# Fitting a minibinder to an arginine-rich face of a Roseateles protein

The target, a LysR substrate-binding domain-containing protein from unclassified Roseateles (possibly a single domain of it): MFPSARRRGVIRRWVASRLGLRLLAKPAPSRHNALAYIAGHHGLAAKGLIEAIPDSGGLEALCLQALGLGLRSRVVRLEAGSLNRLQLPCLVQHEQLGWMPLVAVHEAHVTVQHPLQGRVSLPRDAWAMAFMGLALEFRPAP

The starting design, an 88-residue minibinder: SKLERLIELTVNLILEVEEIVKKEKLKDLIIRLYIDKNGNGYLQIKDKILKFNPASPSSAIIIAMTVAEFMREKKGITIKDFEIILLQ

On the target's helices, the site mixes hydrophobic residues (I11, W14, V15, L19, L59, L64) with arginines (R7, R8, R12, R18, R22). A target strand, R72 to R77, adds more positive charge. Binder helices 1 and 2 cover the helical surface, while binder strand 4 pairs with the target strand through backbone hydrogen bonds.

None of these binders was made or tested; structures and binding effects alike are computed. All mutations are in the binder, and each design is built on and compared with the running best, initially the starting design.

## The helices and the surrounding arginines

What does E8->K + I35->M + K74->R do? Binder E8 forms salt bridges with target R8 and R12, I35 has no lasting contact, and K74 rests on target W14.

Prediction: The modelled interaction is about the same, and the starting design stays. K8 loses the salt bridges, M35 grazes target L67, and the new arginine still lies against target W14. The bridges may matter little, or the other mutations may offset their loss.

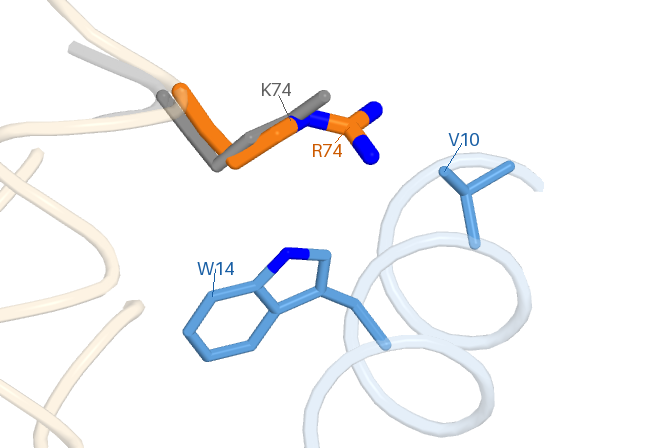
K74->R near target V10 and W14, with the old side chain gray, the new one orange and target residues blue. Dashes in these pictures mark polar contacts in a single prediction; the text goes by what most predictions agree on, which may be fewer bonds.

How does E69->R + E83->S + I85->E fare? Binder E69 pairs with target R18 and R22; on strand 4, E83 pairs with target R72 and R139, and I85 leans on target R72.

Prediction: This design is less likely to bind, by the model, and is dropped. R69 reaches target W14 but sits near the positive target R18, and S83 only brushes target S73. E85 gains a salt bridge to target R72, which apparently cannot make up for those lost.

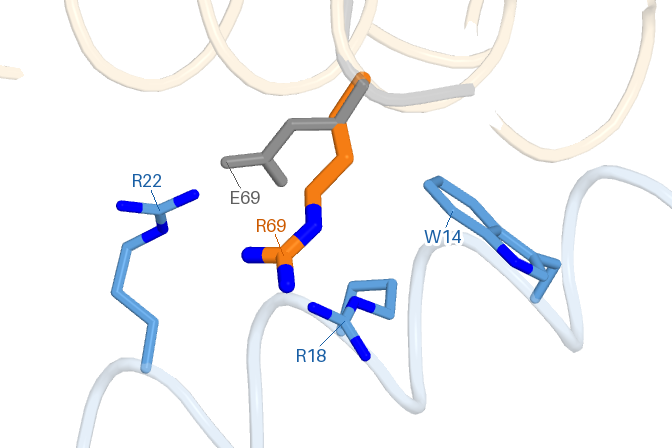
E69->R beside target W14, R18 and R22.

What about E18->Q + E73->V? These binder glutamates form salt bridges with target R7 and R18, respectively.

Prediction: The calculation has no clear preference, so the running best stands. Q18 hydrogen-bonds to target R7, V73 skims target W14, and binder E69 also meets that tryptophan. The hydrogen bond may partly replace the charge pair at position 18.

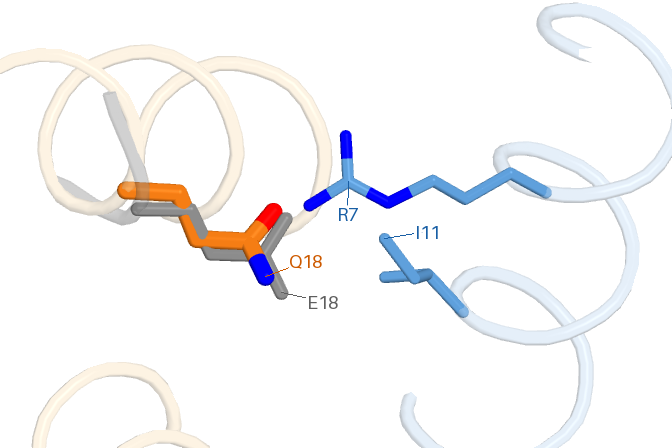
E18->Q with target R7 and I11.

What follows from M65->E + K74->F? Both lie on helix 2, with M65 against target R22 and L59, and K74 against target W14.

Prediction: The pair is expected to hurt and is not kept. The model cannot place this binder reliably, so its contacts are unknown. Putting a charge beside hydrophobic target L59 is a plausible cost, though F74 could also contribute.

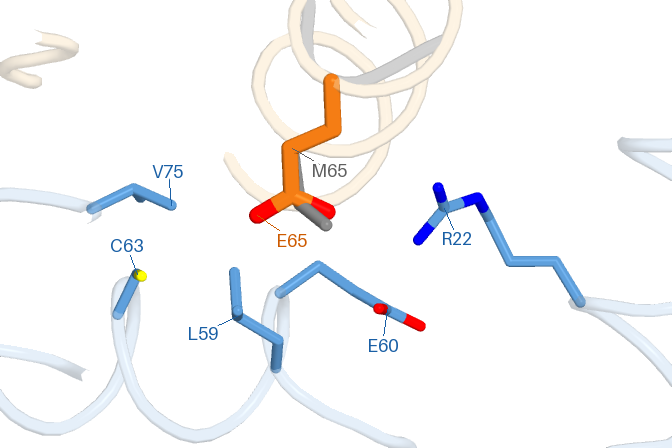
M65->E laid onto the earlier design's pose, among target R22, L59, E60, C63 and V75.

How does I7->V + D81->Y compare? On helix 1, I7 contacts target R12, V15 and A16, while loop residue D81 lies along target R74 and forms a salt bridge with it.

Prediction: This design is predicted to bind more tightly and becomes the running best. V7 keeps the same partners, and Y81 rests on target R74 without the salt bridge. An aromatic ring can lie favorably against arginine, which may explain the gain, but neither mutation is tried alone.

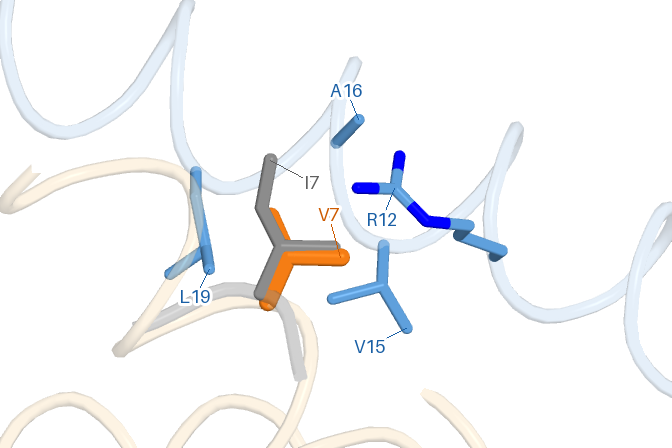
I7->V facing target R12, V15, A16 and L19.

## Strand 4, the adjoining loop and the helix contacts

What happens with N12->Q + E83->Y? Binder N12 hydrogen-bonds to target R8, and in the running best E83 forms a salt bridge with target R74.

Prediction: The calculation strongly disfavors the design, which is discarded. No dependable binding arrangement emerges. Removing an acid beside the positive target strand may be responsible, as may lengthening the side chain that reaches target R8.

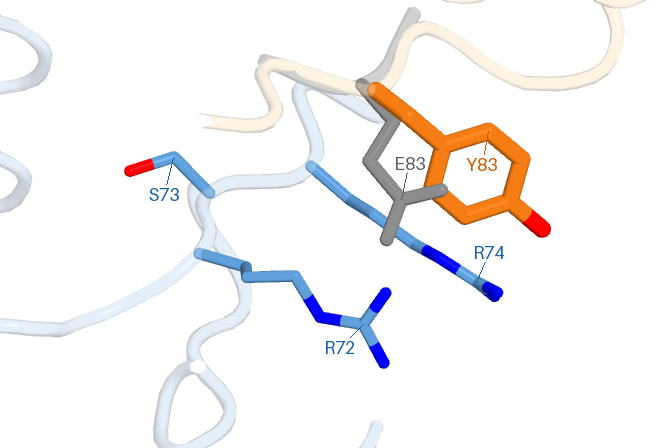
E83->Y superimposed on the earlier design's pose, beside target R72, S73 and R74.

What does I61->K do alone? This helix 2 isoleucine nestles against target E60, C63 and L64.

Prediction: The modelled interaction gets weaker, so I61 stays. The binder shifts, K61 only grazes target Q117, and binder I62 and M65 lose their contacts around target L59 and E60. Despite the nearby glutamate, this patch seems to need a hydrophobic side chain.

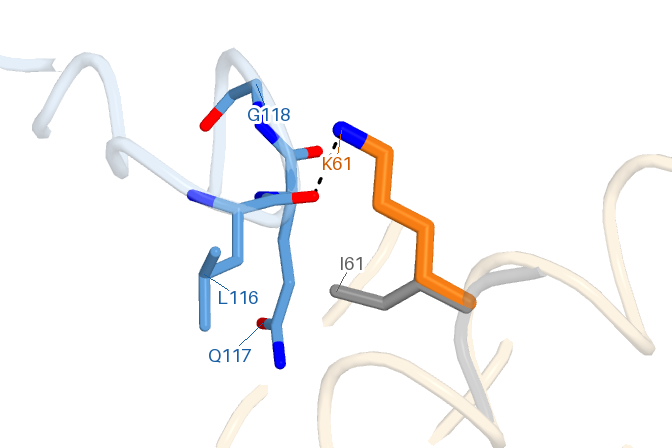
I61->K near target L116, Q117 and G118, with the old binder laid onto the new pose.

Where does E8->R + E73->I + Y81->W lead? Binder E8 pairs with target R8 and R12, E73 pairs with target R18, and Y81 leans on target R74.

Prediction: By the model, this design is far less likely to bind, and it is set aside. Its position on the target is uncertain. Removing two acids and adding an arginine probably suits this positive surface poorly, although similar mutations at 8 and 73 were tolerated in separate designs. The bulkier W81 may also matter.

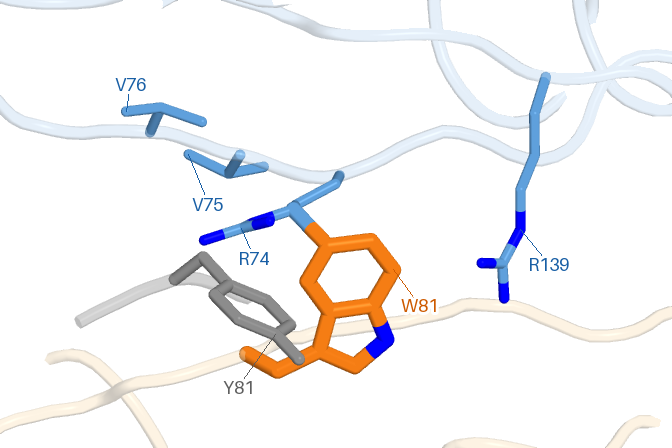
Y81->W with target R74, V75, V76 and R139.

What is the effect of E83->Q? Binder E83 lies against target R74 in a salt bridge, and glutamine has nearly the same shape but is neutral.

Prediction: Binding is predicted to be much weaker, and E83 is retained. Q83 finds no lasting partner, the binder moves, and its I61 leaves target E60, C63 and L64. Since size hardly changes, the negative charge at 83 appears to help hold the whole binder in place.

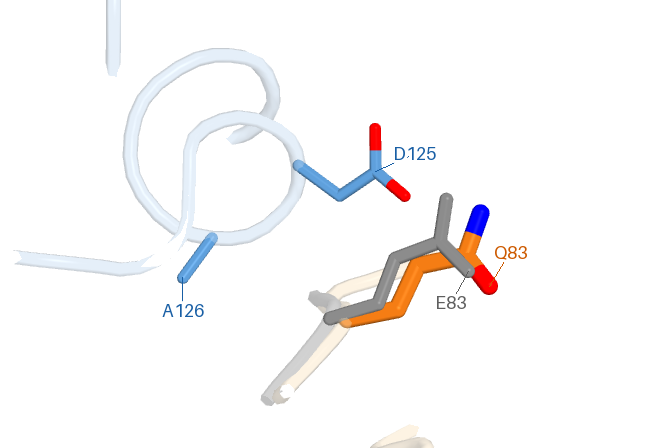
E83->Q near target D125 and A126, with the old binder superimposed on the new pose.

## Helix 1 and the target's helical face

How does L6->V + I14->V + K74->V turn out? Binder L6 only brushes target L19 and L23, I14 sits on target I11, and K74 lies against target W14.

Prediction: The modelled interaction gets stronger, and all three valines join the running best. V6 settles against target L19, V14 and V74 keep their predecessors' partners, and helix 2 adds contacts with target W14 and R18. Compact hydrophobic side chains may seat the helices better, though the credit cannot be divided.

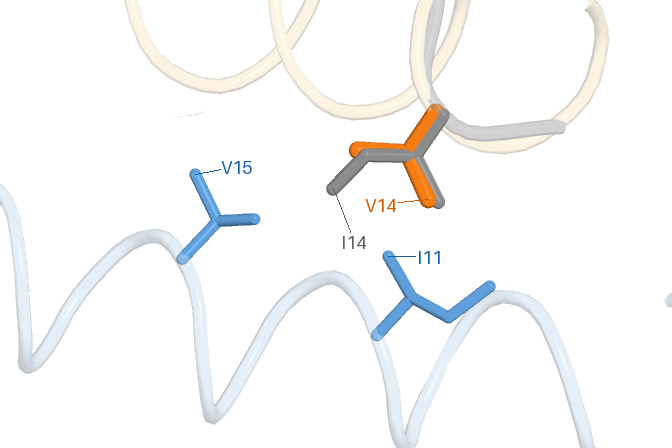
I14->V beside target I11 and V15.

What comes of E18->R + I85->V? Binder E18 forms a salt bridge with target R7, and I85 rests on target R72.

Prediction: These mutations are expected to hurt greatly and are left behind. V85 still meets target R72, but the new arginine lies against target R7, and binder E73 loses its bridge to target R18. Repulsion is the likely cause, since a design with neutral Q18 was tolerated.

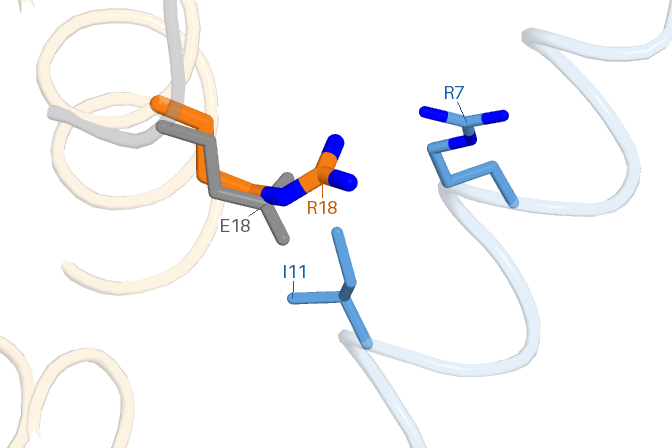
E18->R next to target R7 and I11.

What if V6->L + V7->I restores two starting residues? Binder V6 contacts target L19, and V7 contacts target R12 and A16.

Prediction: Expected binding is essentially unchanged, so the valines remain. L6 skims target L19 and L23, and I7 keeps the partners of V7. This hints that the earlier gains owe more to the mutations that accompanied V6 and V7.

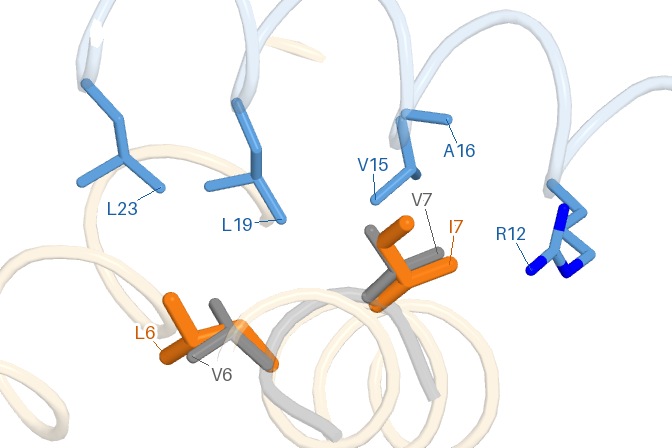
V6->L + V7->I among target R12, V15, A16, L19 and L23.

## The strand pairing and the hydrophobic patches

How does E83->R fare? In the running best, binder E83 forms salt bridges with both target R72 and R74.

Prediction: The design is predicted to bind far more weakly and is rejected. R83 holds no steady contact, the binder shifts, and its I61 parts from target E60 and C63. The target's strand arginines probably repel a positive side chain here.

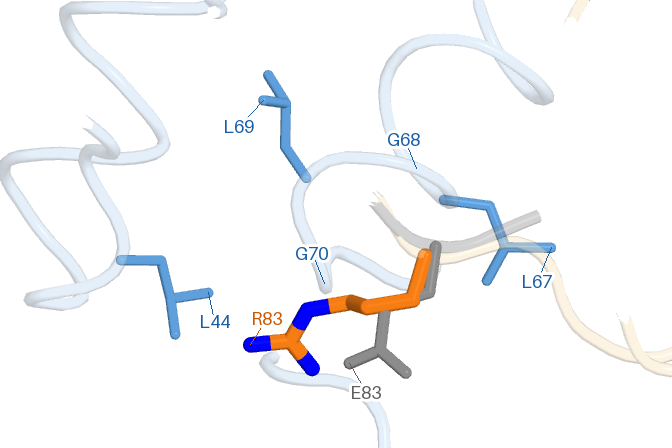
E83->R near target L44, L67, G68, L69 and G70, with the old binder laid onto the new pose.

And E83->D? The glutamate that pairs with target R72 and R74 becomes an acid one carbon shorter.

Prediction: The calculation favors it, and D83 enters the running best. Both salt bridges persist, and binder I84 now also presses against target S73. The shorter side chain may give up less flexibility on binding, or let the strands fit more closely.

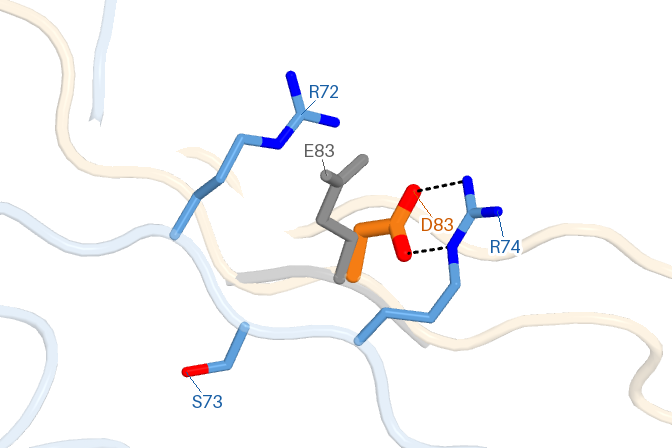
E83->D alongside target R72, S73 and R74.

What does V14->A + F70->L + L86->N do? Binder V14 touches target I11, F70 covers target I11 and W14, and L86 just reaches target L67.

Prediction: The modelled interaction gets much weaker, and none of the three is kept. No trustworthy placement is found. Removing hydrophobic bulk from both helices may leave target I11 poorly covered, though polar N86 could share the blame.

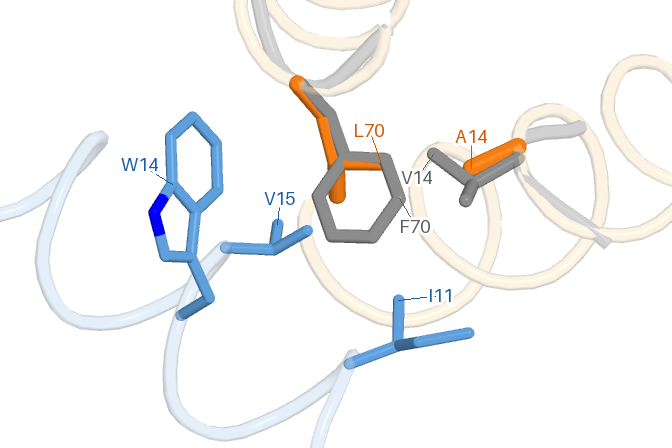
V14->A + F70->L laid onto the earlier design's pose, by target I11, W14 and V15.

What about S58->K + F82->V? On helix 2, S58 grazes target L64; on strand 4, F82 meets target V75 through both its side chain and a backbone hydrogen bond.

Prediction: The pair is expected to help and is carried forward. K58 lies against target L64, while V82 keeps only the backbone bond and binder M65 takes up contact with target V75. Lysine's long carbon chain may cover the leucine, and the smaller valine may make room for M65, but their effects are not separated.

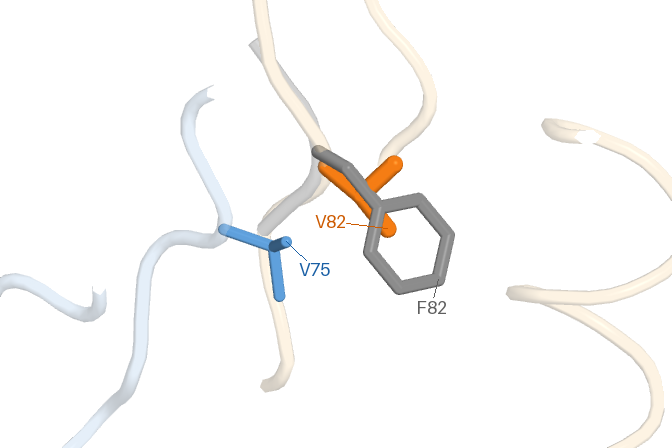
F82->V opposite target V75.

## The whole interface

The overall best design carries L6->V + I7->V + I14->V + S58->K + K74->V + D81->Y + F82->V + E83->D. By the model, it has a well-defined interface and is far more likely to bind than the starting design.

Its sequence: SKLERVVELTVNLVLEVEEIVKKEKLKDLIIRLYIDKNGNGYLQIKDKILKFNPASPKSAIIIAMTVAEFMREVKGITIKYVDIILLQ

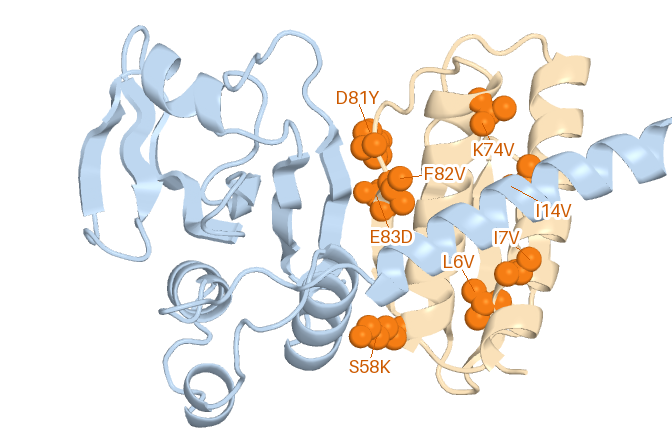
The final complex, with the target pale blue, the binder pale orange and side chains that differ from the start as orange spheres.

The predictions most clearly favor an acid at binder position 83, preferably aspartate, facing target R72 and R74. On either side, binder V82 and I84 form backbone bonds with target V75 and S73, while binder Y81 and I85 lie along the arginines.

On the helices, the favored designs cover the target with hydrophobic side chains: binder I61 on target C63 and L64, M65 on target L59 and V75, and F70 on target I11 and W14. Valines suit binder positions 14 and 74, while 6 and 7 also accept slightly larger residues. Around this core, binder E18 and E69 pair with target arginines, and K58 rests on target L64.

The predictions argue against neutralizing or reversing the charge at 83, or placing lysine at 61. Less certainly, because these mutations came in groups, they disfavor arginine at binder 18 or 69, an acid at 65, and thinning the hydrophobic cover over target I11.